# Reading an antibody interface on a DUF2555 protein

The starting design is an antibody Fv docked against a DUF2555 domain-containing protein from Prochlorococcus, chiefly along a helical stretch and the loop leading into it. All structures and outcomes here are computed predictions, and none comes from an assay.

Target: MKFISENQISAELVNSFDEEMTIELAKRLEEDNYNTPFDGLKDWHLLRALAINRPELTTNYIHLLDQEPFDEN

Starting design: VH: EVQLVESGGGLVQPGGSLRLSCAASGFTSDDTWMHWVRQAPGKGLEWVASIYILFSFPYYADSVKGRFTISADTSKNTAYLQMNSLRAEDTAVYYCARDDEYDISGYFAYWGQGTLVTVSS VL: DIQMTQSPSSLSASVGDRVTITCRASQSIKNYLAWYQQKPGKAPKLLIYSASSLVSGVPSRFSGSRSGTDFTLTISSLQPEDFATYYCQQIKSPSITFGQGTKVEIK

Co-folded model of the target and the binder:
């Protein structure tokens, strides 16, 4: 299993998201102006969890998940 | 103050298994990364595995994929490295390390003292 | 994987010398590089992050710089406590790699 999303805190976080929060998350990923790649990786996994569990929020942002998580670098 | 303490090292035969623990104290957030780094006697540092604690998402060095499993139990503030199918080349001091909680993710700000694993026939 | 080639493997220097250690990445890693110091029997200690940012509490005689894929750790005036092994580390990829280390010895 390459992705592990089961976490009680993560489930609460995913369920707390609304459209505005998702827009801001997507903006950070598009701008890619993170201090380290590891900070971008945190946001990438959050968007992926939203796409799995709250697909209604992420319809317009699926393209930001087109990269595999760093397993090829 | 932040502290990391490794345990579980010892002598094991090739093909055996061992579980290392890294007990953490003084951290305030699970929004952070934890890492295992090993150092064979007289050799350099080798990264082994990392986990993003909050989502429990792991990464592994190619040399240990399929044999080692990193995990975390946030209720105990402890991370683990389950090592299976051990080989002589796995002999090393194993360090756990952790990022600072803020703007320097991916850099190993905190280190434990290390625990020795010896794999010998 | 991104390979980090560190040079020299070892060097001998006197107290007061300027010491330079170089790390070359096999591909661009931008500024996502750290330097660590390790003394025998001890865990490594983070000195520099983001190629050139000094960790709080680390003496100002330590500095880091980048030119393309070449990274340099400089100790401007070597002190007795600086005899140690130094490692670079890239974090451009979550497949983290270290250089092989540079041992700095007293001459």
């Amino acid at each position: 299993m390459k992705f592990i999303s089961e976490n009680q805190i993560s489930a609460e976080l995913v369920n707390s998201f609304d459209e505005e929060m998702t827009i801001e998350l997507a903006k950070r990923l598009e701008e890619d102006n993170y201090n380290t790649p590891f900070d971008g990786l945190k946001d990438w996994h959050l968007l992926r969890a939203l796409a799995i569990n709250r697909p209604e929020l992420t319809t317009n942002y699926i393209h930001l998940l087109d990269q595999e998580p760093f397993d090829e670098n | 103050e932040v502290q990391l303490v490794e345990s579980g090292g010892g002598l094991v035969q090739p093909g055996g298994s061992l579980r290392l623990s890294c007990a953490a104290s003084g951290f305030t957030s699970d929004d952070t990364w934890m890492h295992w780094v090993r150092q064979a006697p007289g050799k350099g540092l080798e990264w082994v595995a990392s986990i993003y604690i909050l989502f429990s998402f792991p990464y592994y060095a190619d040399s240990v994929k399929g044999r080692f499993t990193i995990s975390a139990d946030t209720s105990k503030n402890t991370a683990y490295l389950q090592m299976n199918s051990l080989r002589a080349e796995d002999t090393a001091v194993y360090y756990c390390a952790r990022d600072d909680e803020y703007d320097i993710s991916g850099y190993f700000a905190y280190w434990g003292q290390g625990t020795l694993v010896t794999v010998s026939s | 994987d991104i390979q980090m080639t560190q040079s020299p493997s070892s060097l001998s220097a006197s107290v007061g010398d300027r010491v330079t250690i170089t790390c070359r990445a096999s591909q661009s890693i931008k500024n996502y590089l750290a330097w660590y110091q390790q003394k025998p029997g001890k865990a490594p200690k983070l000195l520099i992050y983001s190629a050139s940012s000094l960790v709080s509490g680390v003496p100002s005689r330590f500095s880091g710089s980048r030119s393309g894929t070449d990274f340099t750790l400089t100790i401007s005036s070597l002190q007795p406590e600086d005899f140690a092994t130094y490692y670079c580390q890239q974090i451009k990829s979550p497949s983290i790699t270290f250089g092989q280390g540079t041992k700095v010895e007293i001459k």

Numbering is sequential along each chain. Heavy-chain CDR-H1 and CDR-H2 cover target Phe38, Leu41, Lys42, His45 and Leu46 and reach Ser10, while CDR-H3 meets Thr36, Asp39 and Lys42. The light chain lies against target Thr36, Pro37, Phe38 and Phe70.

Each candidate adds one mutation to the template, the best design so far, and is judged against it.

## Heavy-chain p.Asp103Glu

Asp103 in CDR-H3 only grazes target Asn35 and Thr36. Computed against the template, the mutation is flat for binding. Glutamate keeps the charge but finds no lasting partner, so this position probably contributes little with either acid.

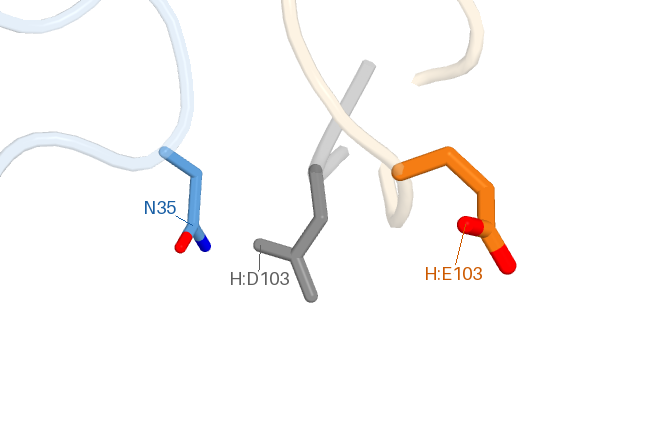
Heavy-chain p.Asp103Glu near target Asn35, with the old side chain gray, the new one orange and target residues blue. Throughout, dashed lines are the polar contacts of just the one model drawn; only those that persist from model to model count as bonds in the text.

## Heavy-chain p.Tyr52Asp

Tyr52 in CDR-H2 rests against target Lys42. In the prediction, aspartate seems to hurt binding. No reliable pose emerges. An acid might be expected to suit lysine, but in this template it apparently cannot make up for the lost ring.

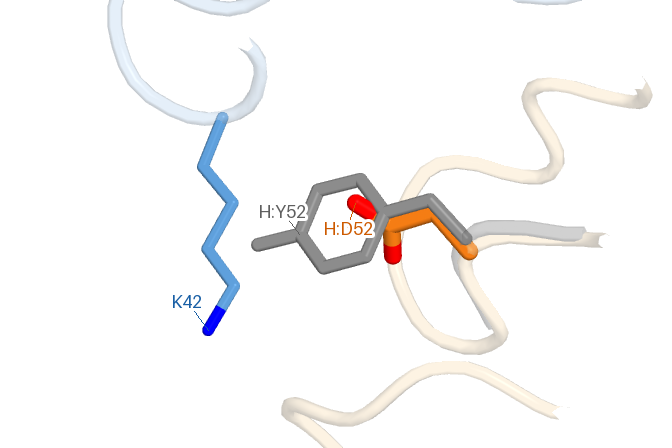
Heavy-chain p.Tyr52Asp beside target Lys42, with the variant laid onto the earlier design's pose.

## Light-chain p.Ser95Arg

Ser95 in CDR-L3 has no persistent target contact. The arginine variant brings no gain and no loss in predicted binding. It forms a salt bridge with target Glu72, and the pose shifts. An ion pair with a loop residue may barely repay the cost of shedding water.

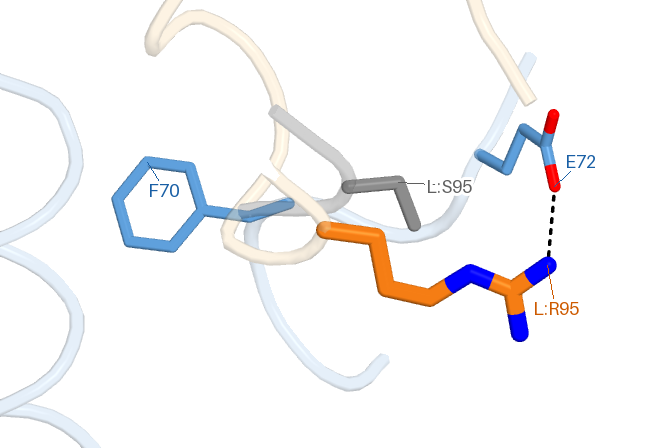
Light-chain p.Ser95Arg with target Phe70 and Glu72.

## Light-chain p.Ile91Pro

Ile91 in CDR-L3 packs against target Thr36 and Phe38. Proline is evaluated for its effect on binding, and the computed call is unfavorable. The complex cannot be placed with confidence. Proline removes a branched hydrophobic side chain and constrains the backbone, either of which could disturb the fit around Phe38.

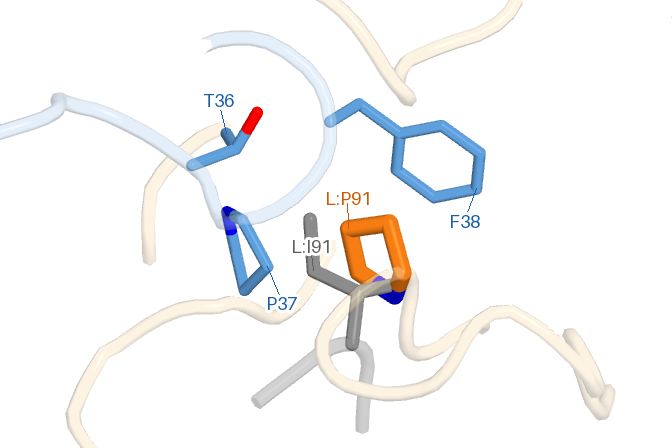
Light-chain p.Ile91Pro with target Thr36, Pro37 and Phe38.

## Light-chain p.Ser93His

Ser93 in CDR-L3 brushes target Phe38 and Phe70. Relative to the template, histidine leaves predicted binding about level. It makes no stable contact itself. As the pose shifts, light-chain Lys92 gains a hydrogen bond to the backbone of target Phe70, while heavy-chain Ser105 loses its bond to target Lys42. These changes may offset each other.

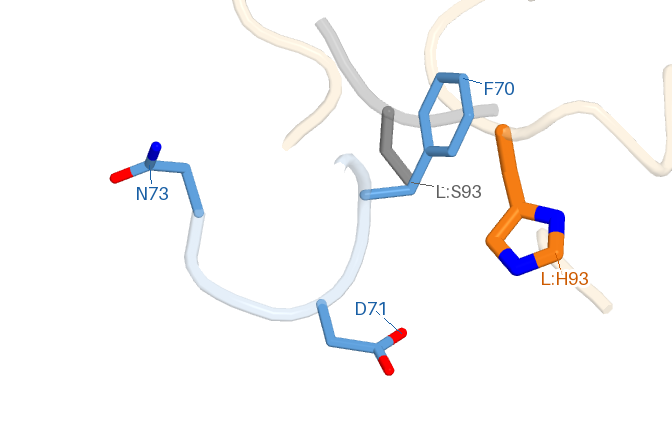
Light-chain p.Ser93His with target Phe70, Asp71 and Asn73.

## Heavy-chain p.Tyr107Ser

Tyr107 in CDR-H3 leans on target Thr36. Serine seems to hurt modelled binding severely, and no dependable pose results. That contact alone hardly explains so large an effect. The ring may also brace CDR-H3, a job serine is too small for.

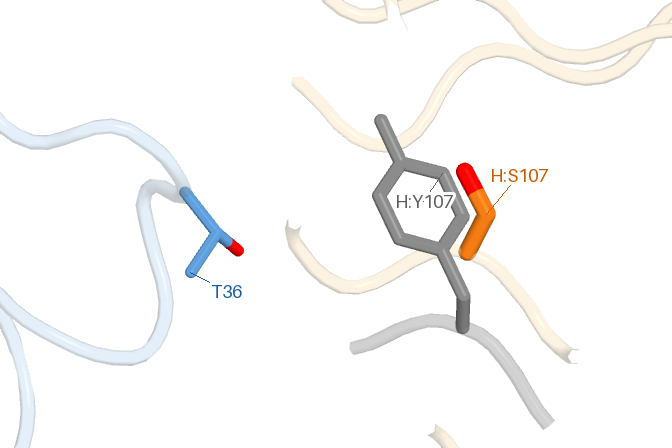
Heavy-chain p.Tyr107Ser beside target Thr36.

## Heavy-chain p.Tyr59Arg

Tyr59 in CDR-H2 packs against target Leu41 and hydrogen-bonds to His45. The arginine variant is dropped, as it is predicted to bind worse. Its pose is uncertain. Arginine can donate hydrogen bonds, but its flexible, charged side chain is probably a poor substitute for a ring against leucine.

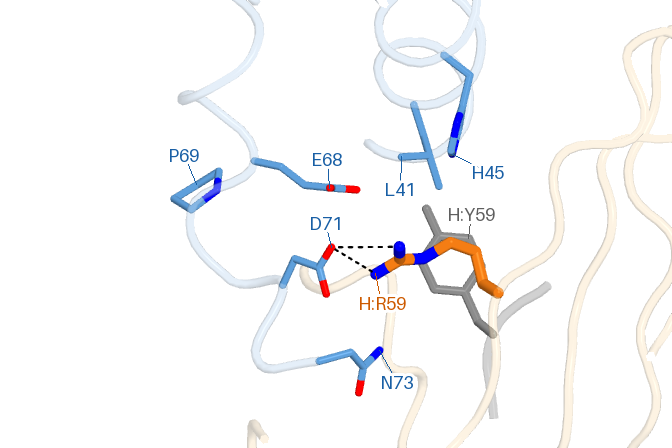
Heavy-chain p.Tyr59Arg with target Leu41, His45 and nearby residues including Glu68 and Asp71.

## Heavy-chain p.Ser105Trp

Ser105 in CDR-H3 hydrogen-bonds to target Asp39 and Lys42 and makes a backbone hydrogen bond with Thr36. The computed verdict on tryptophan is unfavorable. No convincing pose is found. A bulky indole likely crowds this polar site, besides removing the serine hydroxyl.

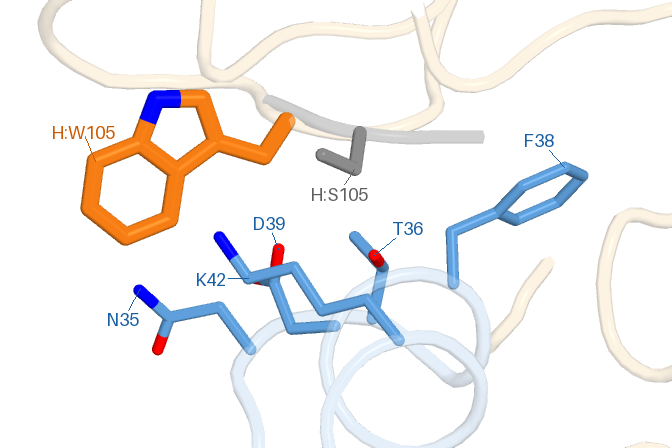
Heavy-chain p.Ser105Trp with target Asn35, Thr36, Phe38, Asp39 and Lys42.

## Heavy-chain p.Tyr52Phe

Tyr52 lies against target Lys42, and this mutation removes only its hydroxyl. Computed against the template, the result is flat for binding. Phenylalanine keeps the packing, although heavy-chain Ser105 loses its hydrogen bond to that lysine. Taken with the aspartate result, this suggests that the ring is what counts in this template.

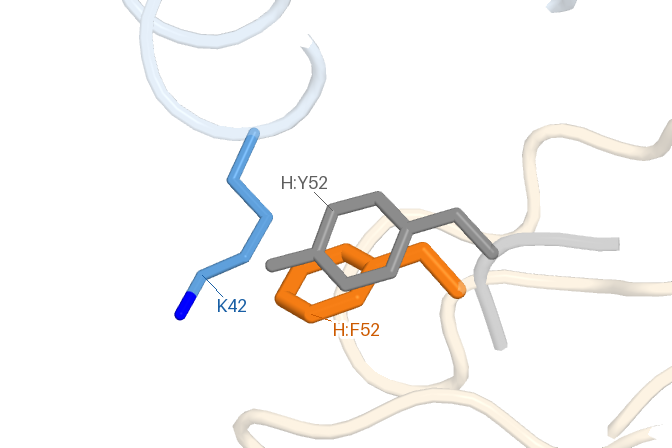
Heavy-chain p.Tyr52Phe beside target Lys42.

## Heavy-chain p.Trp33Phe

Trp33 in CDR-H1 packs against target Phe38 and Leu41. Phenylalanine seems to help predicted binding greatly, and this candidate becomes the template.

Phe33 keeps those partners and adds target Lys42. Elsewhere in the heavy chain, Asp31 now packs against target Lys42, Tyr52 against His45 and Leu54 against Ser10. The smaller ring plausibly lets the neighboring loops settle closer while preserving the hydrophobic contact.

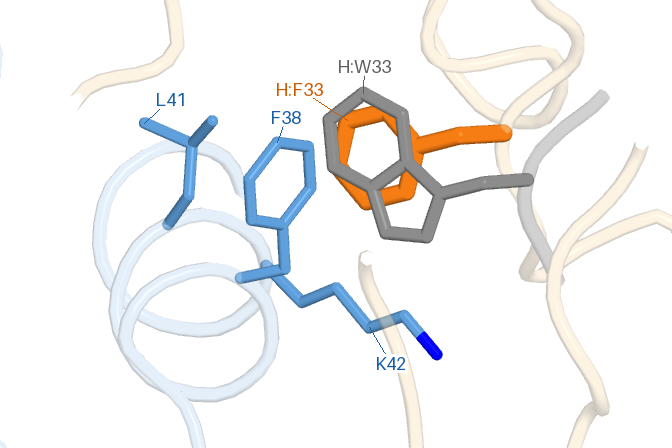
Heavy-chain p.Trp33Phe with target Phe38, Leu41 and Lys42.

## Heavy-chain p.Leu54Glu

Leu54 in CDR-H2 sits against target Ile9 and Ser10. The glutamate variant is predicted to bind far worse and is dropped. Glu54 trades that packing for a hydrogen bond to Ser10, and heavy-chain Phe55 moves from target Ser10 to Ile9. A carboxylate may be costly beside this partly nonpolar patch, especially on a target that is acidic overall.

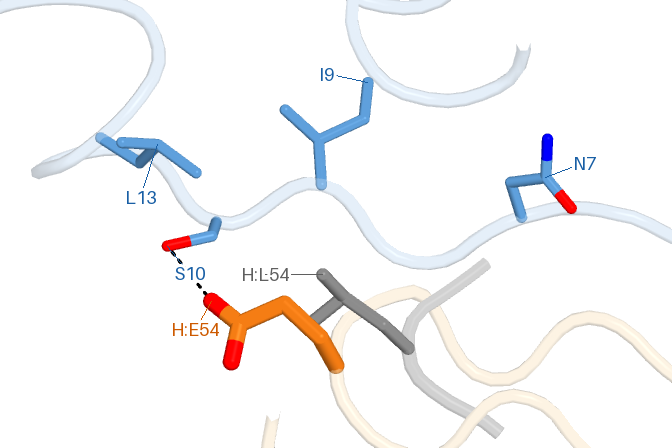
Heavy-chain p.Leu54Glu with target Asn7, Ile9, Ser10 and Leu13.

## Heavy-chain p.Leu54Arg

The same leucine, touching target Ile9 and Ser10, now becomes arginine. Evaluated for predicted binding, the call is neutral. Arg54 packs against target Leu13, the pose shifts, and light-chain Pro94 leaves target Phe70. Charge as such is therefore tolerated. Arginine's longer chain and positive tip may suit this surface in a way glutamate does not.

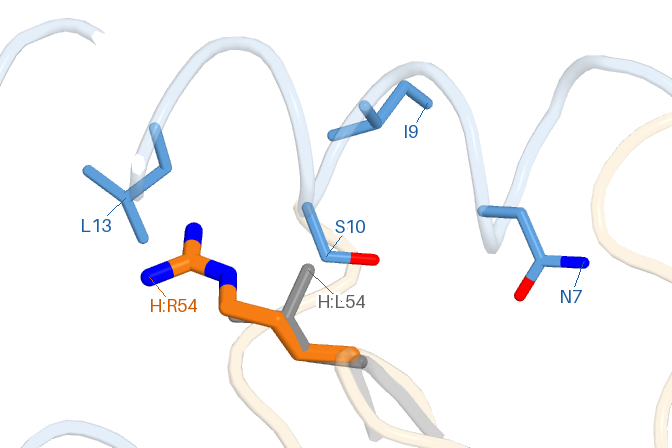
Heavy-chain p.Leu54Arg with target Asn7, Ile9, Ser10 and Leu13.

## Heavy-chain p.Phe55Val

Phe55 in CDR-H2 nestles among target Ser10, His45, Leu46 and Ala49. Compared with the template, valine is computed to be negative for binding. It retains only His45. Heavy-chain Leu54 also loses target Ser10, though light-chain Ile91 picks up Pro37. Valine appears too short to span the two helical segments.

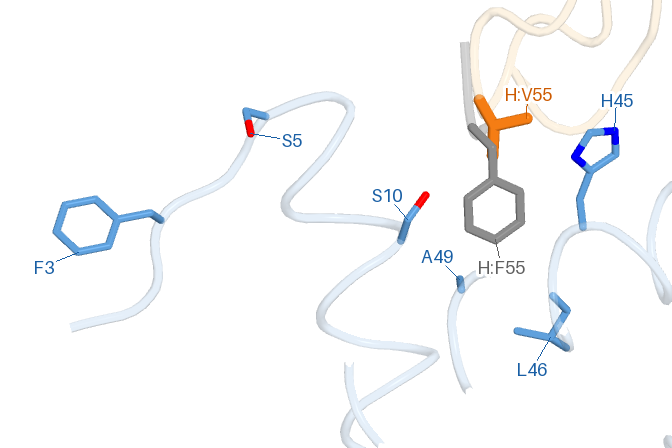
Heavy-chain p.Phe55Val with target residues including Ser10, His45, Leu46 and Ala49.

## Heavy-chain p.Tyr52Asp

In the present template, which carries heavy-chain Phe33, Tyr52 packs against target Lys42 and His45. Here aspartate seems to help predicted binding, and the candidate becomes the template.

Asp52 hydrogen-bonds to His45 and packs against it, with no salt bridge to Lys42. Heavy-chain Phe33 also gains target His45, and heavy-chain Phe57 gains Trp44 and Arg48, while heavy-chain Asp31 loses its packing on Lys42.

The same mutation was unfavorable alongside Trp33. The two templates differ only at that position, so its identity decides the predicted effect. Perhaps only with both side chains smaller can the target helix come close enough for aspartate to reach His45.

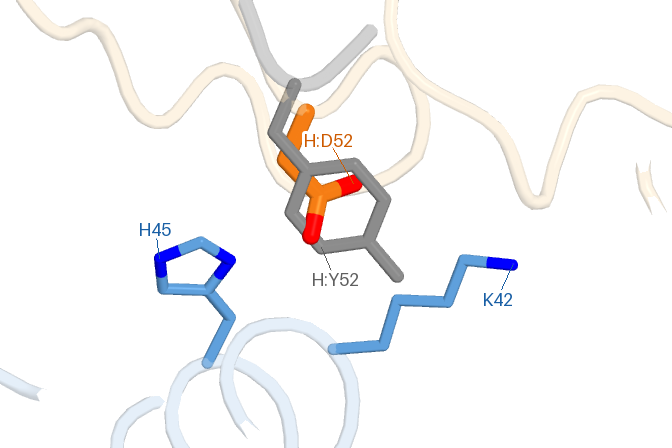
Heavy-chain p.Tyr52Asp with target Lys42 and His45.

## Heavy-chain p.Phe55Tyr

Phe55 still contacts target Ser10, His45, Leu46 and Ala49. The tyrosine variant is dropped, with far worse predicted binding. The antibody adopts a different pose, in which Tyr55 merely skims target Gln8. The original site seems to lack either room or a partner for the hydroxyl.

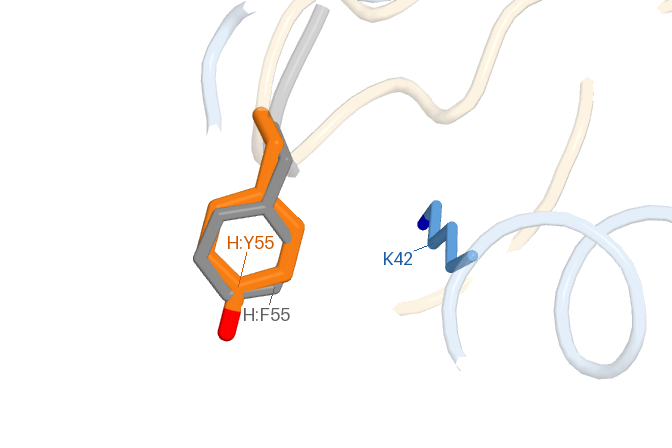
Heavy-chain p.Phe55Tyr with target Lys42, the old binder laid onto the new pose.

## Heavy-chain p.Ser56Gly

Ser56 in CDR-H2 has only a glancing contact with target Ser5. The computed call on glycine is strongly unfavorable. Gly56 has no lasting contact, and heavy-chain Phe57 loses target Trp44. These changes seem small for the effect. Glycine may loosen the loop that positions the flanking phenylalanines.

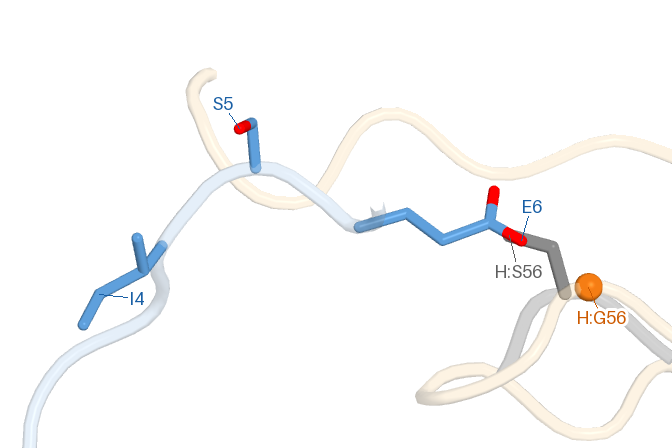
Heavy-chain p.Ser56Gly with target Ile4, Ser5 and Glu6.

## Heavy-chain p.Phe33Tyr

Phe33 packs against target Phe38, Leu41, Lys42 and His45. Computed against the template, tyrosine is strongly negative for binding. In a different pose, Tyr33 packs against target Thr36 and Phe38 and hydrogen-bonds to Asp39 and Lys42. The hydroxyl probably fits poorly in the original site, and its new bonds do not appear to compensate.

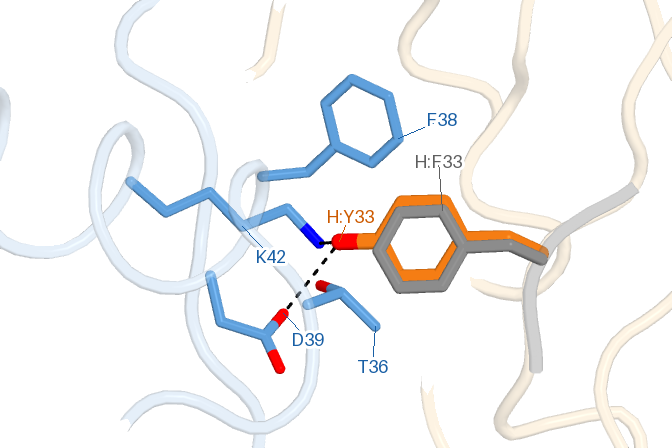
Heavy-chain p.Phe33Tyr with target Thr36, Phe38, Asp39 and Lys42, the old binder laid onto the new pose.

## The resulting design

The best design carries heavy-chain p.Trp33Phe and p.Tyr52Asp, with the light chain unchanged. It is predicted to bind far better than the starting design, and its interface is modelled with confidence.

Final design: VH: EVQLVESGGGLVQPGGSLRLSCAASGFTSDDTFMHWVRQAPGKGLEWVASIDILFSFPYYADSVKGRFTISADTSKNTAYLQMNSLRAEDTAVYYCARDDEYDISGYFAYWGQGTLVTVSS VL: DIQMTQSPSSLSASVGDRVTITCRASQSIKNYLAWYQQKPGKAPKLLIYSASSLVSGVPSRFSGSRSGTDFTLTISSLQPEDFATYYCQQIKSPSITFGQGTKVEIK

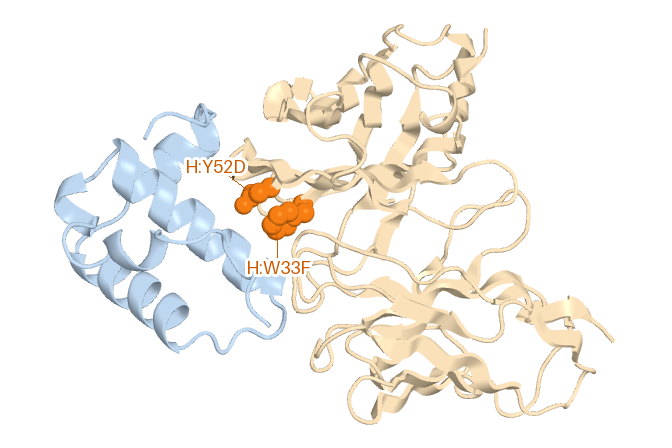
The whole final complex, with the target pale blue, the binder pale orange and side chains that differ from the start as orange spheres.

## What this target wants

The predictions favor a close, largely aromatic fit along the target from Phe38 to Ala49. Phenylalanine is preferred at heavy-chain 33, over tryptophan or tyrosine, and at heavy-chain 55, over valine or tyrosine. Target His45 is a hub, packed by these rings and heavy-chain Phe57 and hydrogen-bonded by heavy-chain Tyr59 and Asp52. That aspartate is favored with Phe33 but not with Trp33.

Around target Thr36 to Lys42, the models favor keeping the small, polar heavy-chain Ser105, the aromatic heavy-chain Tyr107 and the hydrophobic light-chain Ile91. Heavy-chain 54 accepts leucine or arginine. The substitutions tried at heavy-chain 103 and light-chain 93 and 95 make little predicted difference.

The predictions argue against an acid at heavy-chain 54, glycine at 56, arginine at 59 and bulk at 105, and against proline at light-chain 91. They also warn against adding a hydroxyl to a well-seated ring at heavy-chain 33 or 55, even when it finds new hydrogen bonds.